Mutating a Nanobody Against a RelE/ParE Family Toxin

The surface covered by this nanobody was mostly a face of beta strands, edged by loops and short stretches of helix, where hydrophobic side chains lay among charged ones. It belonged to a type II toxin-antitoxin system toxin of the RelE/ParE family, from Chloroflexota. All structures and outcomes described here came from computation, and none was measured in an experiment.

Target sequence: MAYRVELLRTAAKELERLPTEAKQAVRRAIAALADDPRPRGSRKLAGGHDYYRIRIGDDRVLYEVRARQVLVLLIAVGHRRDIYR

Starting nanobody sequence: DVQLVESGGGLVQPGGSLRLSCAYSGSNGILLRVDWYRQAPGKERELVAGISISSTSSADSTNYADSVKGRFTISRDSAKNTVYLQMNSLKPEDTAVYYCNAIFLYDLDVNSYWGQGTQVTVSS

This is the structural model for those sequences.
Amino acid sequence: MAYRVELLRTAAKELERLPTEAKQAVRRAIAALADDPRPRGSRKLAGGHDYYRIRIGDDRVLYEVRARQVLVLLIAVGHRRDIYR
Amino acid sequence: DVQLVESGGGLVQPGGSLRLSCAYSGSNGILLRVDWYRQAPGKERELVAGISISSTSSADSTNYADSVKGRFTISRDSAKNTVYLQMNSLKPEDTAVYYCNAIFLYDLDVNSYWGQGTQVTVSS
């Protein structure tokens, strides 16, 4: 059963601000979460809940897996500050 | 510095009501969820109720432990940075220290914070 993918309003705004190539890559990765919400390379975050992070090029996508509702909720999209780049 | 302050606990008779508040401050992040936990003497801390931000509506998503469904209601007032737990039809087995736990998104990471707790005592 494929997961429904939804975005917090702030995550949707962050996604739309990405350059076109990065935006398309992130959109493809987000769509893939519907079929596999814990893909290879995903990392579960601390806090005792199902929050995850994946990297797409230079960007990171934070999301929550709500298994009972069969829902993936995108929480944040963006580039983390990199002092050496 | 994030701070969580619970209030509203006290002594109440069986069948009575209390409203707990969890006021949060000092966060530069986005609130993702608040949970209420409780711990009775000699028991493990247990989840009572949770509220998380809904993705597509103005209504937040809530969940409850079976033991409190229909009696407790969790709600949020974002303008006041406060989450409430309305507790109705209280029973002696609801006696516990109640803790709020908040999870914030900040700088592409999540952080968990706990309040110090508020005592609820249900006794005749």

Residues are numbered sequentially along each chain, without an antibody numbering scheme. The starting design used all three of its binding loops, CDR1, CDR2 and CDR3. Each round mutated the current lead, the best design up to that point, and was compared with it.

Round 1 changed Ser58 to Phe in CDR2 and Asn111 to Tyr in CDR3, and predicted binding held about level. The binder's Ser58 had made no steady contact, whereas Phe58 rested against the target's Arg4 and Glu6. Position 111 stayed uninvolved, and the binder's Ser55 lost its hydrogen bond to Glu6. The gain and loss may have cancelled, and the starting design remained the current lead.

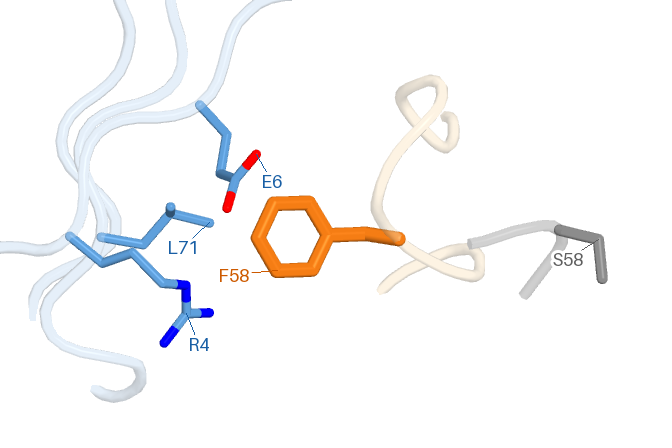
Ser58 to Phe near the target's Arg4, Glu6 and Leu71, with the old binder laid onto the new pose, the old side chain gray, the new one orange and target residues blue. Here and below, any dashes link polar atoms that lie close in one sampled model; the discussion ignores those that don't recur across predictions.

Round 2 combined Ile30 to Lys in CDR1 with Ile103 to Lys and Leu105 to Ala in CDR3, and the modelled interaction benefited. Lys30 kept the old packing on the target's Thr10, adding hydrogen bonds to that residue and the Ile75 backbone, and a salt bridge with Glu14. Lys103 kept contact with the target's His49 but not Tyr51. Ala105 only grazed the surface where leucine had met Ile75 and Ala76, while the binder's Leu108 and Val110 reached the target's Ala76 and Leu62, respectively. The smaller residue may have let its neighbours settle, though no mutation was tested alone. All three were carried forward.

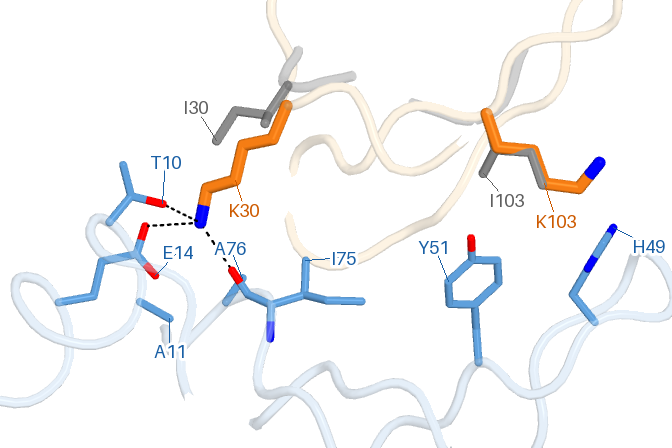
Ile30 to Lys and Ile103 to Lys, with the target's Thr10, Glu14, His49, Tyr51 and Ile75.

With Lys30 to Ile and, in CDR2, Ser54 to Gly in round 3, the binder was predicted to bind more readily. The restored isoleucine gave up all of the lysine's polar contacts and simply leaned on the target's Thr10, so the salt bridge was evidently dispensable. Position 54 hardly met the target before or after, but the binder's Ser58 gained a hydrogen bond to the target's Glu6. Glycine may have eased the loop's conformation. This variant became the current lead.

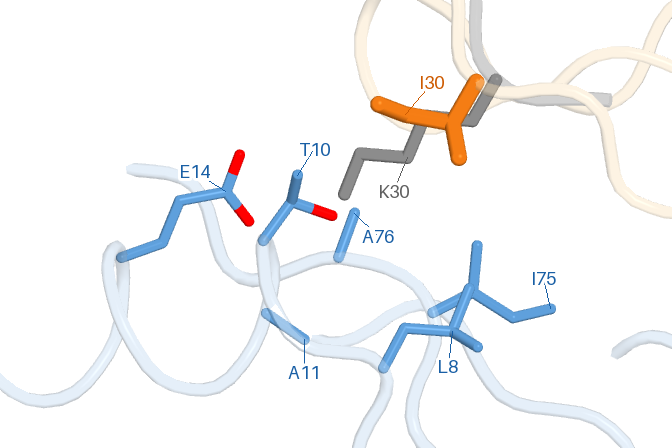
Lys30 to Ile beside the target's Thr10, Glu14 and Ile75.

In round 4, Leu108 to Glu counted as a setback for predicted binding and was dropped. The leucine had lain against the target's Arg60, Ala76, Val77 and Gly78, with its backbone hydrogen-bonded to Arg53. Glutamate formed salt bridges with Arg53 and Arg55, but the pose shifted, the binder's Asp109 lost its own bridge to Arg53, and Val110 left the target's Leu62. Charge pairing apparently could not replace a well-seated hydrophobic side chain.

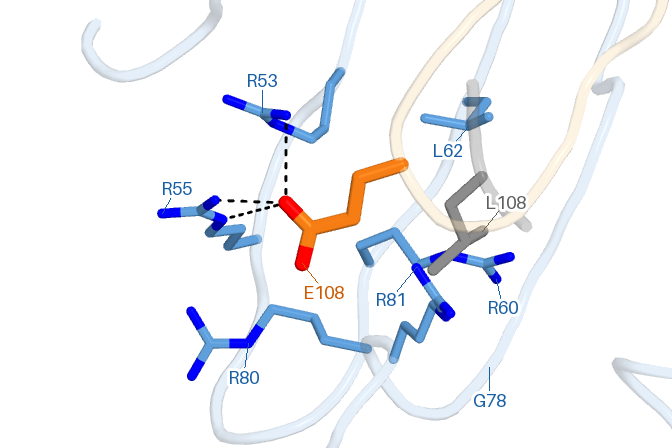
Leu108 to Glu among the target's Arg53, Arg55, Arg60 and Gly78.

Round 5 paired Arg33 to Tyr in CDR1 with Ser58 to His, and the prediction pointed to a large loss of affinity. In the current lead, Arg33 lay against the target's His49 and Ser58 hydrogen-bonded to Glu6. The variant could not be placed reliably on the target, so its contacts offered no explanation, and it was discarded.

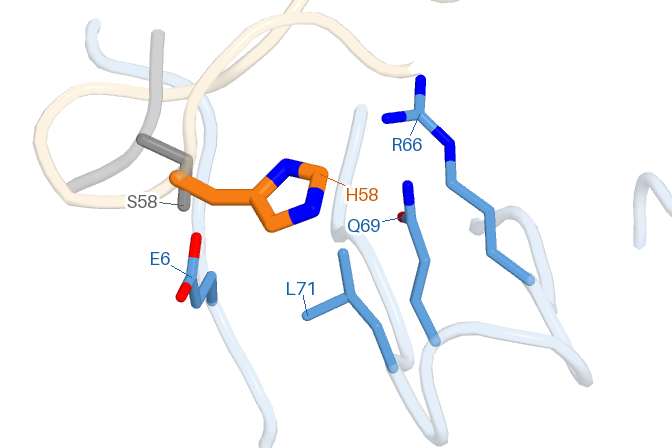
Ser58 to His near the target's Glu6, Arg66 and Leu71.

Ile30 to Leu and Leu32 to Tyr, in round 6, were predicted to make the binder stick far less tightly. Ile30 had touched the target's Thr10, and Leu32 had nestled against Tyr51 and Ile75. No dependable pose emerged. A larger ring with a hydroxyl might have crowded the hydrophobic site at position 32, but the two mutations were not separated, and neither was kept.

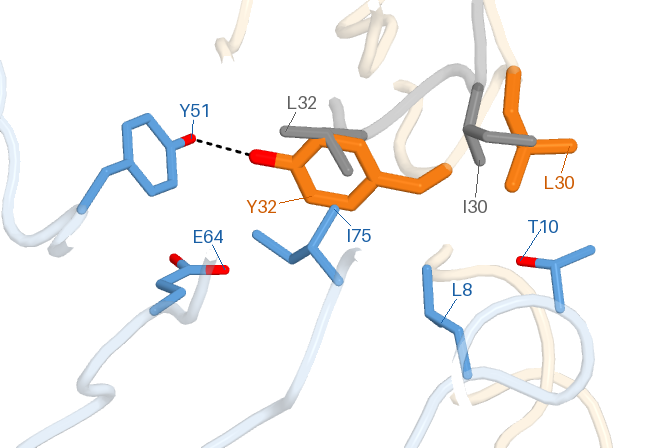
Leu32 to Tyr and Ile30 to Leu, with the target's Thr10, Tyr51 and Ile75.

Round 7 introduced Thr56 to Ser, Leu108 to Asn and Val110 to Thr, and predicted binding worsened sharply. The binder's Thr56 had touched the target's Arg9, while Val110 had sat against Leu45, Tyr51 and Leu62, close to Leu108. The variant had no trustworthy pose and was set aside. Making both CDR3 residues polar plausibly weakened their hydrophobic packing.

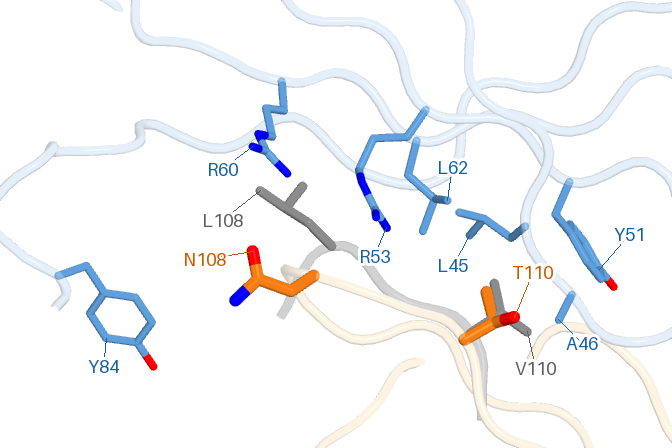
Leu108 to Asn and Val110 to Thr, laid onto the earlier design's pose near the target's Leu45, Tyr51, Arg60 and Leu62.

The modelled interaction was essentially unaffected by Ile30 to Val in round 8. Valine met the target's Thr10 just as isoleucine had, suggesting that the extra carbon contributed little. The current lead kept Ile30.

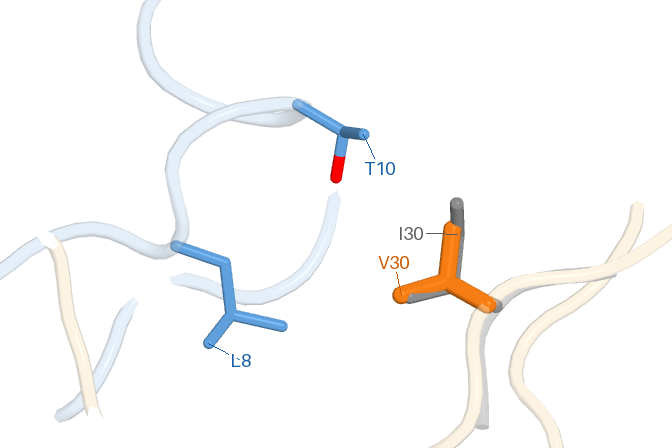
Ile30 to Val beside the target's Leu8 and Thr10.

After Ile53 to Leu in CDR2 and Val110 to Ala in round 9, the binder was expected to bind far less readily. Ile53 had only brushed the target, whereas Leu53 made a backbone hydrogen bond to its Arg66. The binder's Ser52 and Ser57 also gained hydrogen bonds, to Glu64 and Glu6, respectively. Ala110, however, lost the target's Tyr51 and Leu62 and scarcely reached Leu45. The emptied hydrophobic site probably outweighed the polar gains, and the pair was rejected.

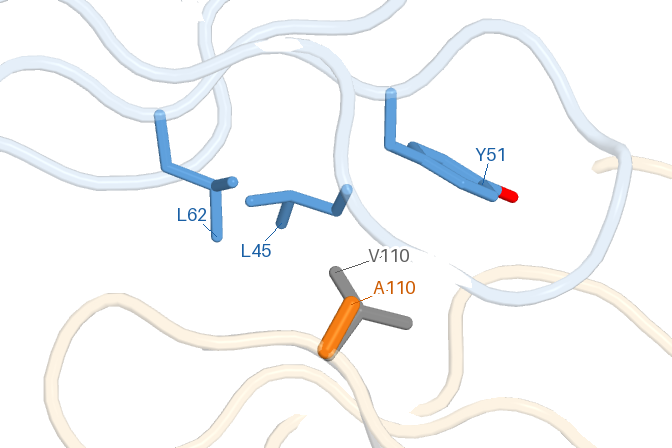
Val110 to Ala facing the target's Leu45, Tyr51 and Leu62.

Round 10 brought Ser52 to Gly, Ala105 to Trp and Asp107 to Leu, a heavy setback for predicted binding. Ser52 had lightly touched the target's Arg66, Ala105 had grazed Leu62 and Ile75, and Asp107 had no lasting contact. Tryptophan may have been too bulky at position 105, but without a credible pose the cause stayed open. The current lead was unchanged.

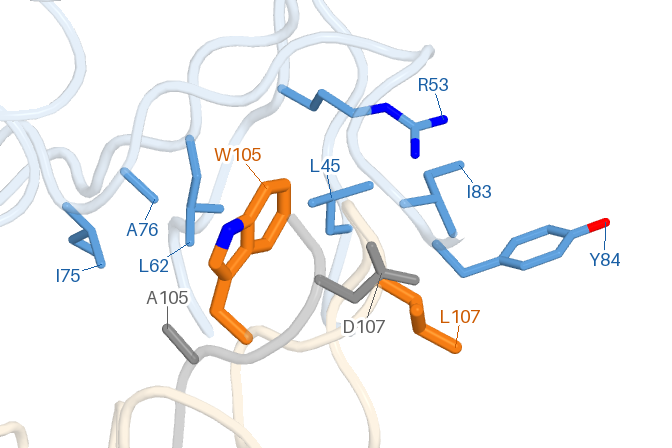
Ala105 to Trp and Asp107 to Leu near the target's Arg53, Leu62, Ile75 and Tyr84.

For Leu108 to His with Val110 to Ile, in round 11, the model signalled a large drop in affinity. His108 kept most of the leucine's contacts and hydrogen-bonded to the backbone of the target's Gly78, but lost Val77. Ile110 touched the same residues as valine had. Such modest differences did not explain the size of the loss. Both mutations were dropped.

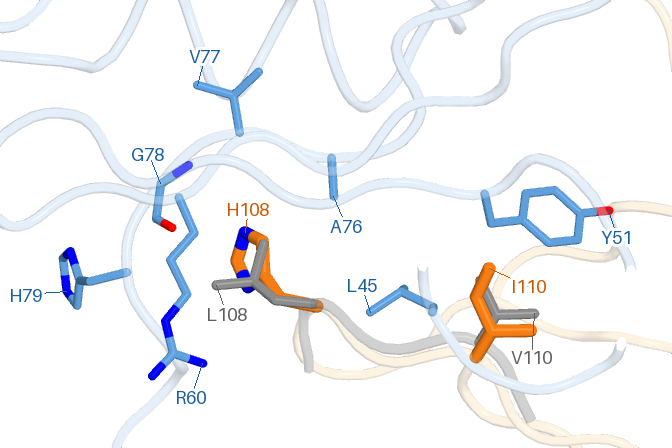
Leu108 to His and Val110 to Ile, with the target's Leu45, Tyr51, Arg60, Val77 and Gly78.

In round 12, Ser55 to Asp and Leu108 to Ile left the binder sticking much less tightly in the prediction. Ser55 had hydrogen-bonded to the target's Glu6, and aspartate put a negative charge beside that carboxylate. Ile108 lost the target's Gly78 while picking up packing on Arg53 and Leu62. Repulsion, the altered branching or both could have been responsible, and neither mutation was retained.

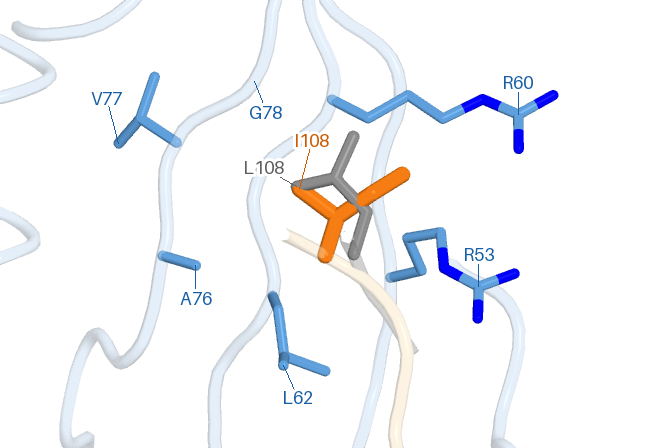
Leu108 to Ile among the target's Arg53, Arg60, Leu62 and Gly78.

Round 13 changed Ser57 to Asn and Ser58 to Phe, and predicted binding improved. Ser57 had merely touched the target's Glu6, but Asn57 hydrogen-bonded to it, while the bonds from the binder's Ser55 and Ser58 disappeared. Phe58 spread across the target's Glu6, Leu71 and Leu73, and the binder's Asp107 gained a salt bridge with Arg85. In round 1 the same phenylalanine had not packed on these leucines, so its value seemed to depend on its surroundings. The pair entered the current lead.

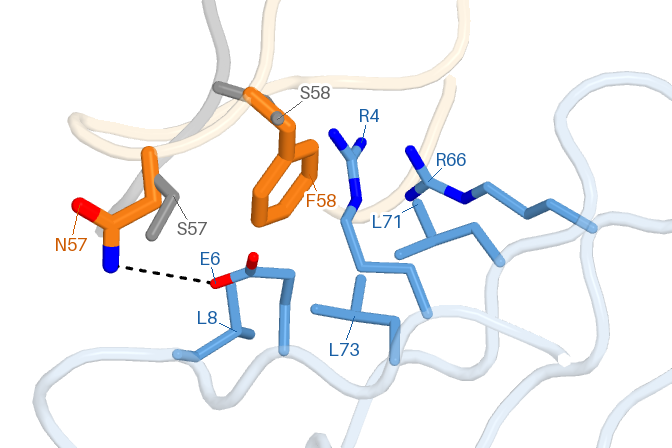
Ser58 to Phe and Ser57 to Asn, with the target's Glu6, Leu71 and Leu73.

With Ile53 to Val in round 14, the computed interaction stayed about the same. Both residues hydrogen-bonded to the target's Arg66 through the backbone, which asks little of the side chain. The binder's Asp107 lost its salt bridge at no evident cost. Ile53 was kept.

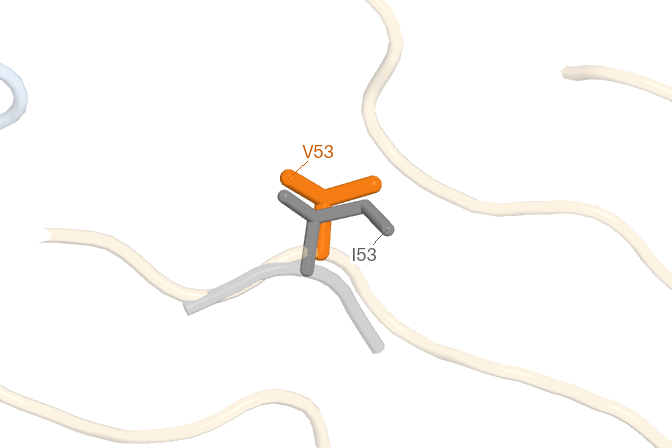
Ile53 to Val, with no target residue close enough to be drawn.

Given Lys103 to Tyr in round 15, the binder was predicted to bind more readily. In the current lead, the lysine lay along the target's His49 and Tyr51. Tyrosine preserved both contacts and added a hydrogen bond to the Gly47 backbone, and its flat ring probably suited these aromatic neighbours. Elsewhere, the binder's Ala59 backbone replaced Ser61 as hydrogen-bond partner of the target's Gln69, and the Asp107 salt bridge vanished. Tyr103 was carried forward.

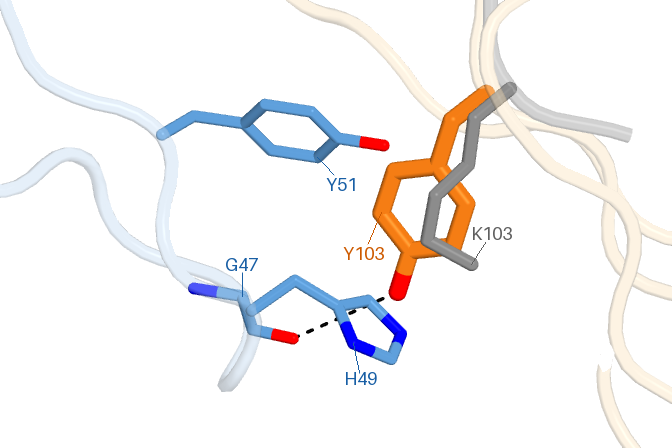
Lys103 to Tyr beside the target's Gly47, His49 and Tyr51.

Round 16 joined Arg33 to Ile with Asn57 to Thr, a step backward for predicted binding. Ile33 still touched the target's His49 but could not make the arginine's hydrogen bond, whereas Thr57 maintained the bond to Glu6. The bond to the target's Gln69 passed back from Ala59 to Ser61. Position 33 was the likelier cause, though unproven, and the current lead stood.

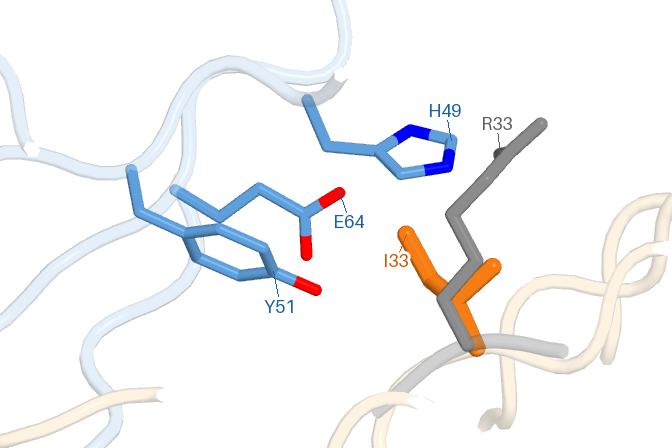
Arg33 to Ile near the target's His49, Tyr51 and Glu64.

Gly54 to Asp, Phe58 to Leu and Val110 to Ile, in round 17, produced a steep fall in predicted affinity. Asp54, like glycine, only skimmed the target. Leu58 held none of the phenylalanine's contacts, and Ile110 lost the target's Leu62 despite being larger than valine. Contacts with the target's Arg66 and Gln69 also fell away. Packing appeared to have loosened in both loops, and the variant was discarded.

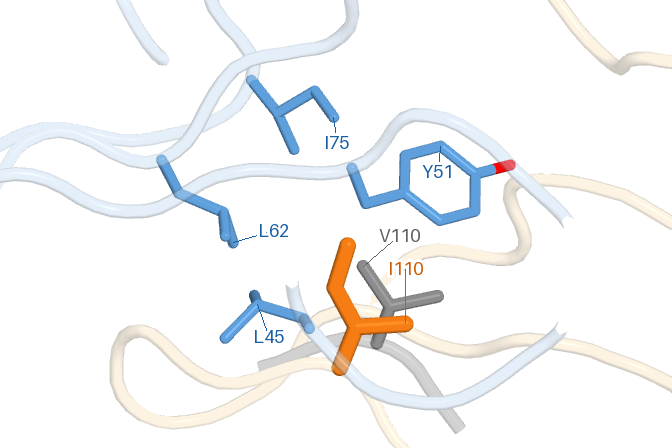
Val110 to Ile against the target's Leu45, Tyr51 and Leu62.

In round 18, Leu32 to Phe and Gly54 to Ser were expected to make the binder stick far more weakly. Leu32 had rested on the target's Tyr51 and Ile75, Gly54 had brushed Arg66, and the variant yielded no reliable pose. Serine at position 54 had been compatible with a pose earlier, so suspicion fell on the ring at position 32, as in round 6. Neither mutation was adopted.

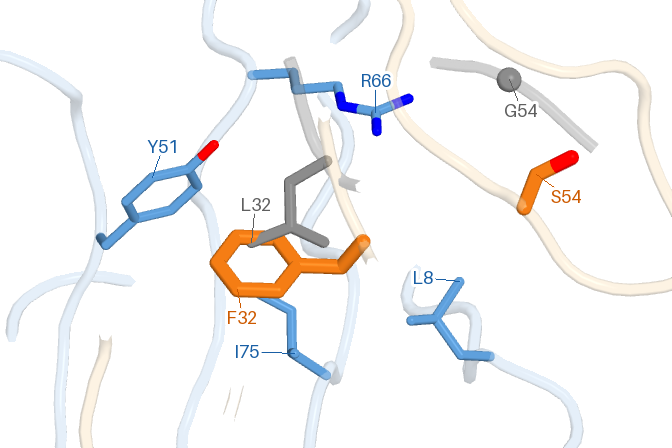
Leu32 to Phe and Gly54 to Ser, with the target's Tyr51, Arg66 and Ile75.

Round 19 made Arg33 to Phe, Ala59 to Glu and Val110 to Ile, and predicted binding worsened greatly. The original residues had engaged the target's His49, its Gln69 and the patch around its Leu45, respectively. With no convincing pose, the loss could not be assigned to any one mutation, and the current lead was retained.

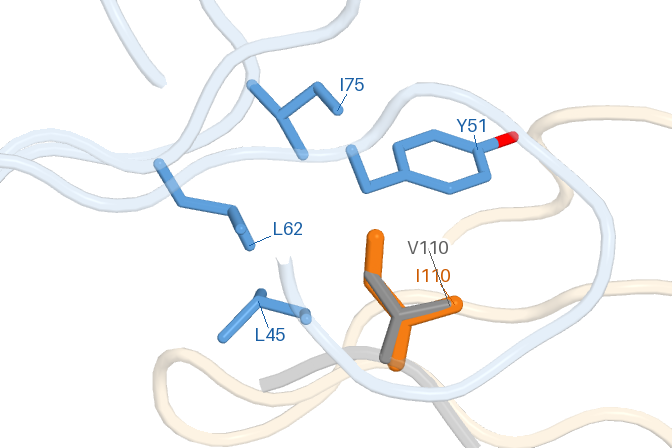
Val110 to Ile near the target's Leu45, Tyr51, Leu62 and Ile75.

The best design overall was the one from round 15. It differed from the start by Ser54 to Gly, Ser57 to Asn, Ser58 to Phe, Ile103 to Tyr and Leu105 to Ala. It was predicted to bind far better than the start, with a confidently modelled interface.

Final nanobody sequence: DVQLVESGGGLVQPGGSLRLSCAYSGSNGILLRVDWYRQAPGKERELVAGISIGSTNFADSTNYADSVKGRFTISRDSAKNTVYLQMNSLKPEDTAVYYCNAYFAYDLDVNSYWGQGTQVTVSS

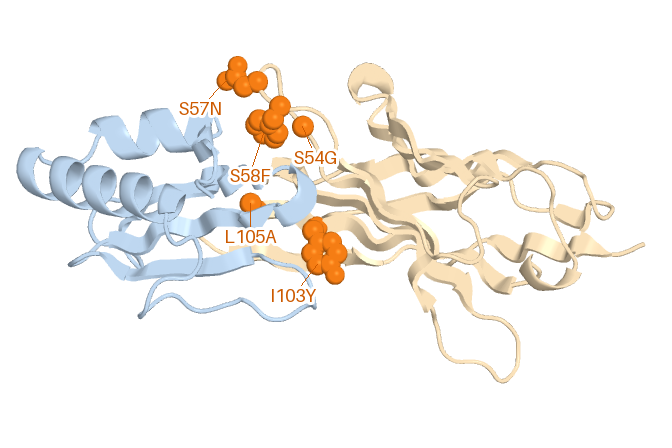
The whole final complex, with the target pale blue, the binder pale orange and side chains that differ from the start as orange spheres.

For this target, the predictions favored closely fitted aliphatic side chains at three binder positions: Leu32 on the target's Tyr51 and Ile75, Leu108 between Arg60 and the Ala76 to Gly78 stretch, and Val110 on Leu45, Tyr51 and Leu62. Every variant altering one of these fared worse, even with a conservative replacement, although only Leu108 to Glu was tested alone. Rings were favored at binder position 103, where tyrosine could also reach the target's Gly47 backbone, and at position 58, where phenylalanine, accompanied by Asn57, covered Leu71 and Leu73.

Around this packing, the favored design offered hydrogen bonds from Arg33 and Asp35 to the target's His49 and from Asn57 to Glu6, plus a salt bridge from Asp109 to Arg53. Binder positions 54 and 105 were small, while 30 and 53 accepted either isoleucine or valine. The predictions argued against rings at position 32, replacing Arg33, placing an acid beside the target's Glu6, and trading hydrophobic fit for extra polar contacts.